# Nanobody mutations against a Pseudoxanthomonas DUF4440 domain-containing protein

Target sequence: MDSLLAELTALETELHHPGSPCTRERLERLLHPDFHEVGRSGVRYTRQGVIDFLATRTQVPNVVACDHRIDVMGPDLALLHFRSQELGGDGAPFHVALRASVWRRTDAGWQLSYHQGTPAAL

Starting nanobody: QVQLQESGGGLVQAGGSLRLSCAASGYTGSFYWMGWYRQAPGKEREFVAAIEFSGSTEYADSVKGRFTISRDNAKNTVYLQMNSLKPEDTAVYYCAAQGYRGSDSLYWGQGTQVTVSS

Predicted structure:
């Protein structure tokens, strides 16, 4: 397994799918200053809105991610691809999405610069 | 089961005011984004106003200065105060809510009728 793939997968999973409770300081370190994202519904999310929301969230959604792979596009730039799905009360998957995240390496470490989700074709 | 329920619609004379409410049930946690759309007969559903978890707001140009959106995060409830109502504000008003990335589906309410008479 590529060690960068494992590292970026762990960072992505800490932020979301399903995510973990994070301090505001941790979020500011993981999210690039230019970060923004678009969800599978087309709704835009700002860096400050995401930080404020995730820093105060007490529960994480019942979501899993799989099929992670990376395209290394430069020494400080990688594109992480994966699939996510929500799980119902009986464990049945729904709301399947294909996702891409742009990770940049800076003096602060790897930071998420952009994320986009797209509803998966069935 | 996530459900969004609007209330506060009705018939009002032009220049009047109404306050719409939308309460969510069956959702664990807080919505990142909540908002209002409206649909007049024979027209497409159009954006009215939205509010993010942080309190940041956005309004359609046609309602700026007349409508105010707010939310109560503890109750998972969003409000729309509608002042200086005009007949062209007549529509079914729909509540919408959006979770974060892992549960970023857009949920819709059933709608509440607002009718502004001249």
């Amino acid at each position: 397994m590529d060690s960068l793939l494992a590292e970026l997968t762990a960072l992505e999973t800490e932020l979301h799918h399903p995510g973990s409770p994070c301090t505001r300081e941790r979020l500011e370190r993981l999210l690039h200053p230019d970060f923004h994202e678009v969800g599978r519904s087309g709704v835009r999310y700002t860096r400050q809105g995401v930080i404020d929301f995730l820093a105060t969230r007490t529960q994480v959604p019942n979501v899993v991610a799989c099929d992670h792979r990376i395209d290394v596009m430069g020494p400080d730039l990688a594109l992480l691809h994966f699939r996510s799905q929500e799980l119902g009360g009986d464990g049945a998957p729904f709301h399947v999405a294909l996702r891409a995240s742009v990770w940049r390496r800076t003096d602060a470490g790897w930071q998420l610069s952009y994320h986009q989700g797209t509803p998966a074709a069935l | 089961q996530v459900q969004l329920q609007e209330s506060g619609g009705g018939l009002v004379q032009a220049g009047g005011s109404l306050r719409l409410s939308c309460a969510a049930s069956g959702y664990t946690g807080s919505f990142y984004w909540m908002g209002w759309y409206r649909q007049a007969p024979g027209k497409e559903r159009e954006f009215v106003a939205a509010i993010e978890f942080s309190g940041s707001t956005e309004y359609a140009d046609s309602v700026k200065g007349r409508f105010t959106i707010s939310r109560d995060n503890a109750k998972n409830t969003v409000y729309l105060q509608m002042n200086s109502l005009k007949p062209e504000d007549t529509a079914v008003y729909y509540c919408a809510a959006q979770g974060y990335r892992g549960s970023d589906s857009l949920y819709w309410g059933q709608g509440t009728q607002v009718t502004v008479s001249s």

The site spans a target helix (Gly49, Asp52, Phe53, Leu54), strands (Glu37, Val43, Tyr45, Arg99) and loops (His16, Arg40, Ser41, His95). Numbering is sequential along each chain, not by an antibody scheme. Nothing here has been made or tested; all structures and binding effects are computed.

## 1. Y100E

Binder Tyr100, in CDR3, lies against target His16, Tyr45, Val50, Phe53 and Leu54 and hydrogen-bonds to Glu37. Y100E is expected to weaken the complex. No reliable pose emerges, but a carboxylate probably suits neither the hydrophobic patch nor the acidic Glu37.

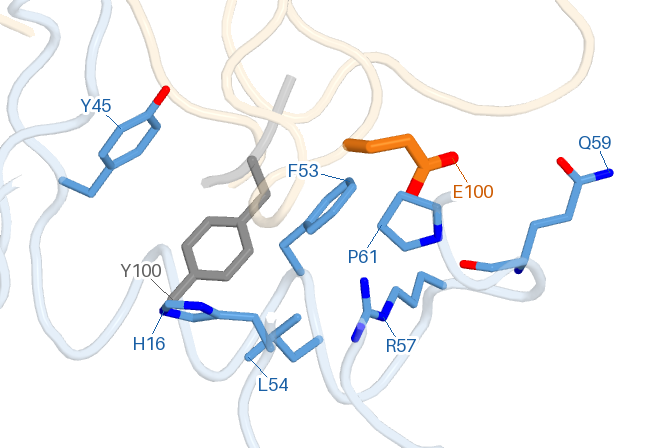
Y100E with target His16, Tyr45, Phe53 and Leu54, showing the old side chain in gray, the new in orange and target residues in blue. Dashes in these pictures mark polar contacts in a single prediction; the text goes by what most predictions agree on, which may be fewer bonds.

## 2. S54Y

Binder Ser54, in CDR2, rests against target Asp52. The S54Y variant is predicted to bind less tightly than the current lead, still the starting design. Its placement is uncertain; the ring may be too bulky beside the helix.

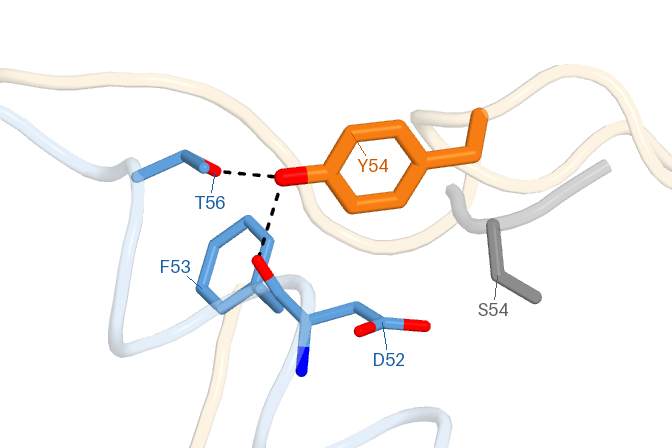
S54Y with target Asp52, Phe53 and Thr56.

## 3. L106M

Binder Leu106, in CDR3, only grazes target Ser41. If L106M is introduced, the predicted verdict is little change. Methionine makes no persistent contact, suggesting that this position contributes little.

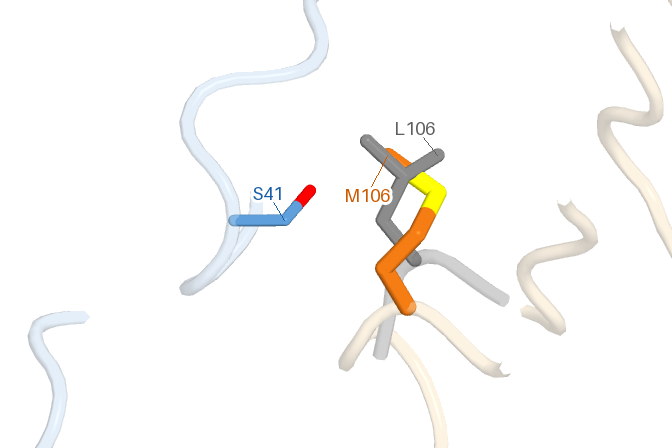
L106M with target Ser41.

## 4. S30W

Binder Ser30, in CDR1, brushes target Phe53. Following S30W, the binder is expected to bind about as strongly as before. Tryptophan reaches target Thr56, while binder Asp104 loses its backbone hydrogen bond to Ser41. The gain and loss may cancel.

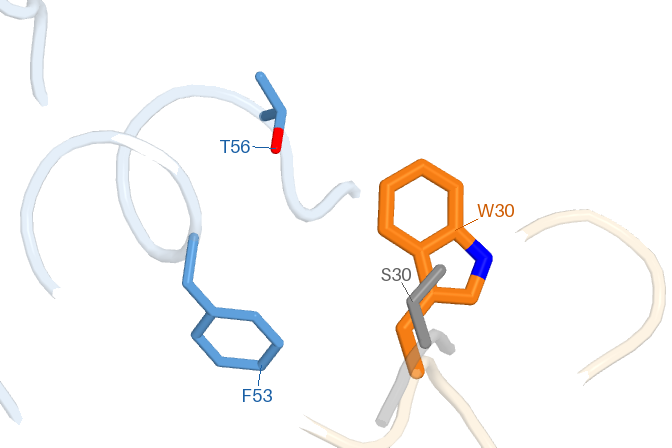
S30W with target Phe53 and Thr56.

## 5. E52D

Binder Glu52, in CDR2, has only glancing contact with target Thr46 and Gly49. E52D is predicted to favor complex formation, and this design becomes the current lead. Aspartate makes the same faint contacts, but binder Ser54 gains a hydrogen bond to target Asp52. The shorter side chain may let the loop settle against the helix.

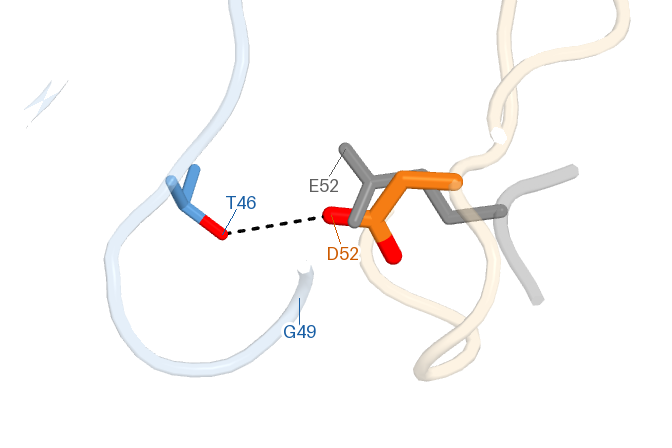
E52D with target Thr46 and Gly49.

## 6. E58D

Binder Glu58, in CDR2, has no lasting contact with the target. Once E58D is in the sequence, computed affinity is about the same. Aspartate makes none either, so side-chain length seems unimportant here. The mutation is not kept.

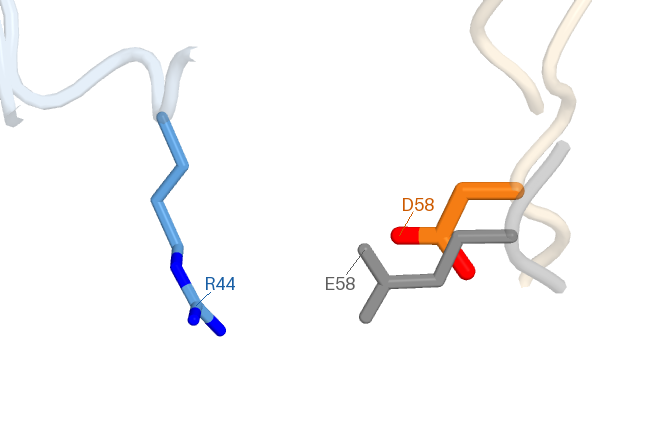
E58D with target Arg44.

## 7. S54T

In the current lead, binder Ser54 hydrogen-bonds to target Asp52. Note: S54T is expected to weaken the complex. Threonine only skims Gly49 and Asp52, and binder Tyr32 loses its hydrogen bond to the target Thr46 backbone. The added methyl may keep the hydroxyl out of position.

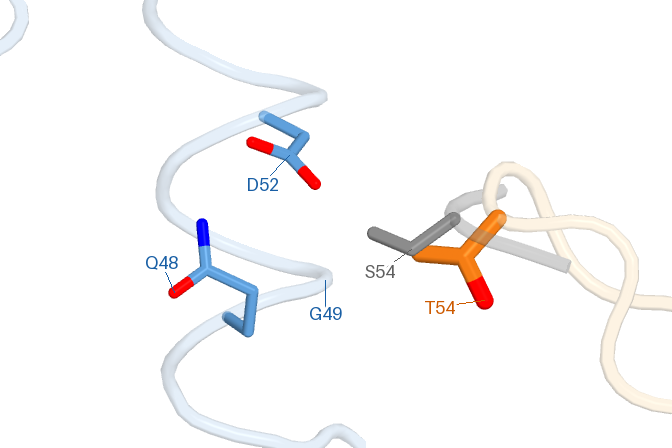
S54T with target Gln48, Gly49 and Asp52.

## 8. F53L

Binder Phe53, in CDR2, sits against target Asp52 and Phe53. The F53L variant is predicted to bind far less tightly than the current lead. It has no dependable pose, but the result suggests that a branched aliphatic group cannot replace a flat ring on this helix.

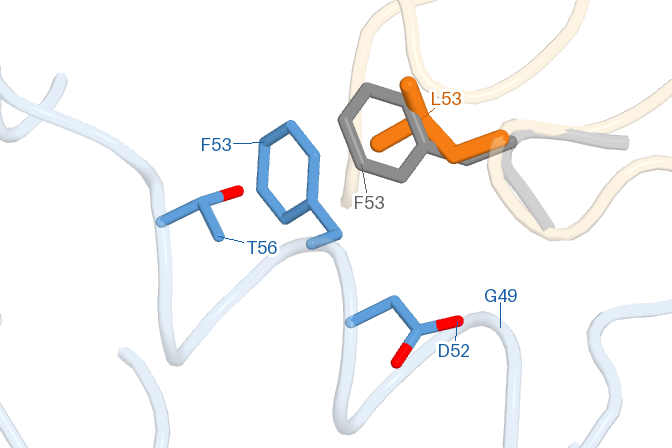
F53L with target Gly49, Asp52, Phe53 and Thr56.

## 9. Y100V

Binder Tyr100 covers the hydrophobic patch from target Tyr45 to Leu54 and hydrogen-bonds to Glu37. With Y100V, the predicted verdict is impaired binding. Valine touches only target Tyr45 and Phe53. It is probably too short to fill the patch, and it has no hydroxyl for Glu37.

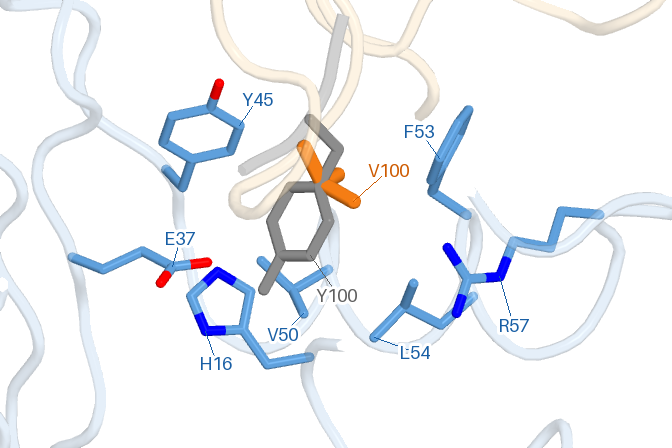
Y100V with target Glu37, Tyr45, Val50, Phe53 and Leu54.

## 10. R101P

Binder Arg101, in CDR3, forms salt bridges with target Glu12 and Glu37, hydrogen-bonds to His115 and contacts His16. Following R101P, the binder is expected to bind more weakly.

Proline lies against target Tyr45 and Phe53 instead. Binder Ser105 and Tyr107 gain hydrogen bonds to target Glu86, but binder Tyr32, Trp33 and Ser54 all lose contacts. Proline probably reshapes the loop and offers Glu37 no polar partner.

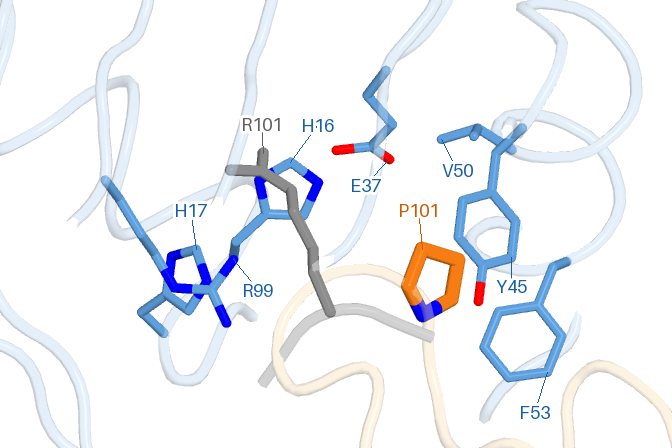
R101P with target His16, Glu37, Tyr45 and Phe53.

## 11. S54N

Binder Ser54 offers its hydroxyl to target Asp52. S54N is predicted to disfavor complex formation. Asparagine keeps a hydrogen bond to Asp52 and leans against it, but binder Gly99 loses its backbone bond to target Tyr45. As with tyrosine and threonine, extra bulk may disturb the fit.

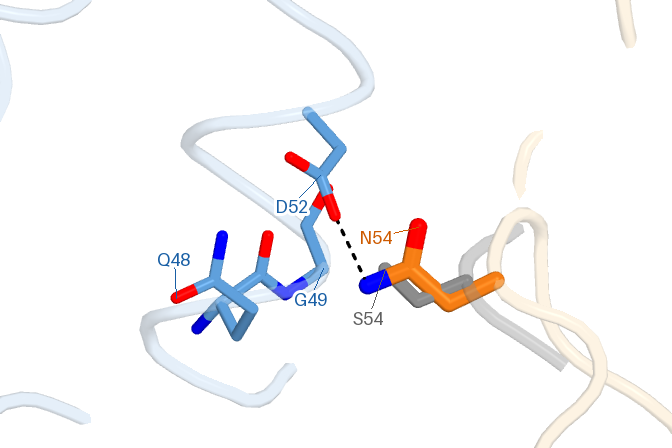
S54N with target Gln48, Gly49 and Asp52.

## 12. F53M

The ring of binder Phe53 meets target Asp52 and Phe53. Once F53M is in the sequence, computed affinity is lower. Methionine retains only target Phe53, and binder Ser54 loses its bond to target Asp52. A flexible chain seems to brace CDR2 less well than the ring.

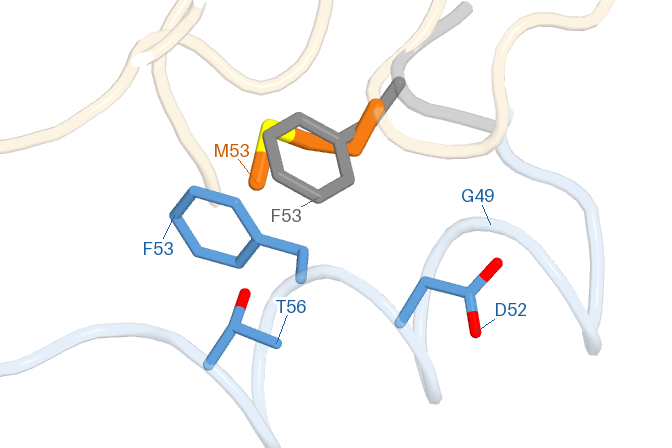
F53M with target Gly49, Asp52, Phe53 and Thr56.

## 13. Y100R

Binder Tyr100 contacts target Tyr45, Val50, Phe53 and Leu54, with its hydroxyl at Glu37. Y100R is expected to weaken the complex greatly, and no trustworthy pose results. Arginine could in principle pair with Glu37, but this mostly nonpolar patch appears to suit neither charge.

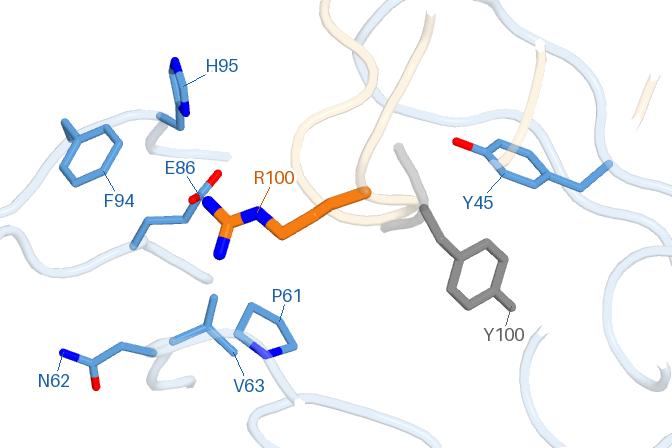
Y100R laid onto the earlier design's pose, with target Tyr45, Pro61, Val63, Glu86 and His95.

## 14. F53H

Binder Phe53 presses on the target helix at Asp52 and Phe53. The F53H variant is predicted to bind less tightly than the current lead.

Histidine keeps both contacts, and binder Gly102 gains a backbone hydrogen bond to target His17. However, binder Tyr32 and Ser54 lose their bonds to target Thr46 and Asp52. Together with leucine and methionine, this suggests a need for both ring shape and hydrophobicity.

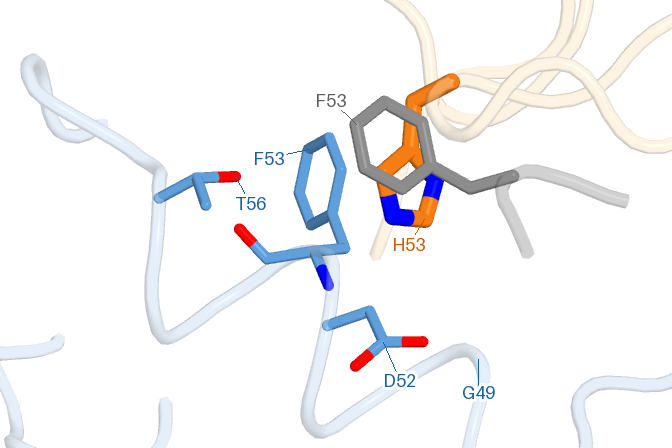
F53H with target Gly49, Asp52, Phe53 and Thr56.

## 15. R101N

Binder Arg101 pairs with target Glu12 and Glu37 and contacts His16 and His115. If R101N is introduced, the predicted verdict is improvement, and this design becomes the current lead, retaining E52D.

Asparagine hydrogen-bonds to target Glu37 and Arg99, touches Tyr45 and bonds to it through the backbone. Binder Tyr100 loses its packing against Glu37, and binder Asp104 loses bonds to target Arg40 and Arg99. A neutral amide can both donate and accept hydrogen bonds, so it may suit this mixed-charge spot better than arginine, which starts out near the like charge of Arg99. Proline's side chain can do neither.

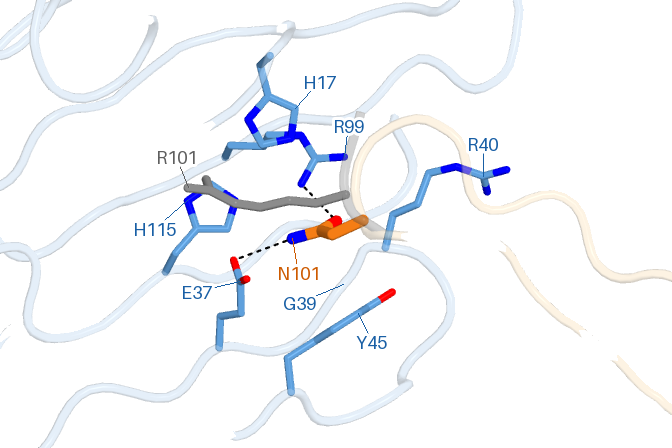
R101N with target Glu37, Tyr45, Arg99 and His115.

## 16. Q98D

In the current lead, binder Gln98 in CDR3 hydrogen-bonds to target Ser41. Following Q98D, the binder is expected to bind more strongly, and the mutation joins the current lead.

Aspartate hydrogen-bonds to both Ser41 and Tyr45 and nestles against Val43 and Tyr45. Binder Tyr32 now reaches target Val50, and Tyr100 regains its packing on Glu37. Binder Asn101 trades target Tyr45 for His16, and Asp104 loses a salt bridge to target Arg40. The short carboxylate seems well placed to accept bonds from the serine and tyrosine hydroxyls.

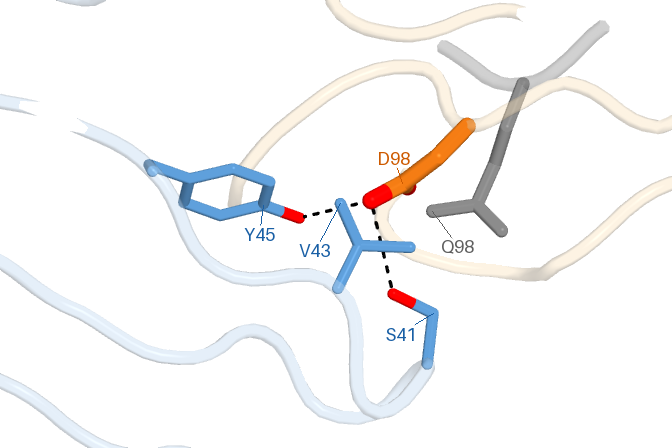
Q98D with target Ser41, Val43 and Tyr45.

## 17. S105P

Binder Ser105, in CDR3, touches and hydrogen-bonds to target His95. S105P is predicted to strongly disfavor complex formation. Proline holds no stable contact. Binder Asn101 gains a backbone bond to target Arg99 but leaves His17, while binder Tyr32 and Ser54 lose contacts with target Val50 and Gln48. Losing the hydroxyl and stiffening the loop may both contribute.

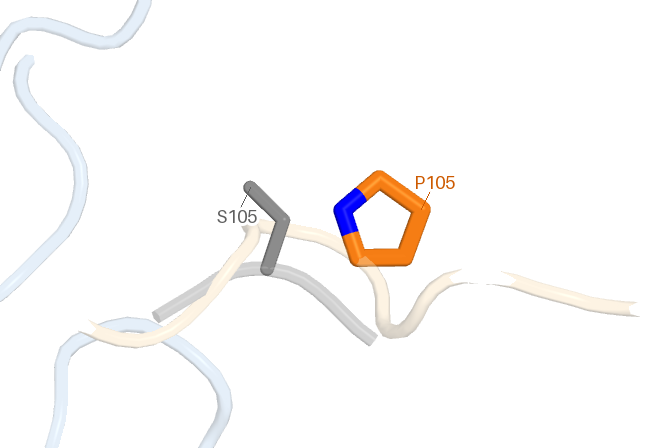
S105P, with the old binder laid onto the new pose and no target residue near enough to draw.

## What the predictions favor

The best design carries E52D, R101N and Q98D. It is predicted to bind far better than the start, with a confidently modelled interface.

Final sequence: QVQLQESGGGLVQAGGSLRLSCAASGYTGSFYWMGWYRQAPGKEREFVAAIDFSGSTEYADSVKGRFTISRDNAKNTVYLQMNSLKPEDTAVYYCAADGYNGSDSLYWGQGTQVTVSS

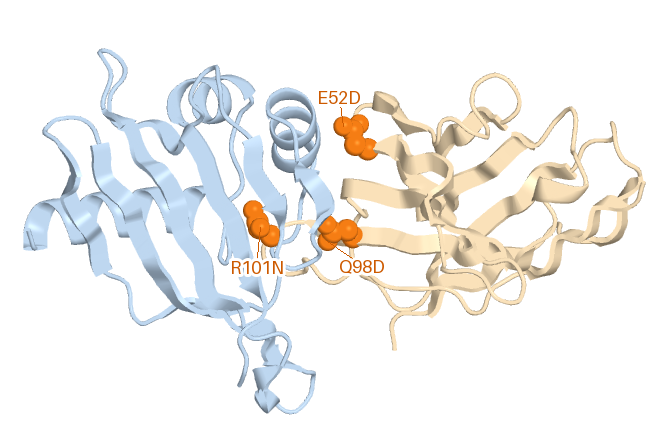
The final complex, with the target pale blue, the binder pale orange and side chains that differ from the start as orange spheres.

The predictions favor aromatic side chains on the target's hydrophobic surface. Binder Tyr100 covers target Tyr45, Val50, Phe53 and Leu54 while bonding to Glu37, and binder Phe53 lies on the helix. Binder Tyr32 and Trp33 add packing around target Tyr45 and Val43, though neither is varied here.

Around that core, short polar side chains are preferred: binder Ser54 for target Asp52, Asp98 for Ser41 and Tyr45, Asn101 for Glu37 and Arg99, and Ser105 for His95. Binder Asp104, also never varied, pairs with target Arg99 in the final model. Aspartate is favored over glutamate at binder position 52, apparently indirectly, while the mutations at 30, 58 and 106 make little difference.

At the binder's key positions, the predictions advise against charged or small residues at 100, aliphatic or polar replacements at 53, anything larger than serine at 54, and proline at 101 or 105.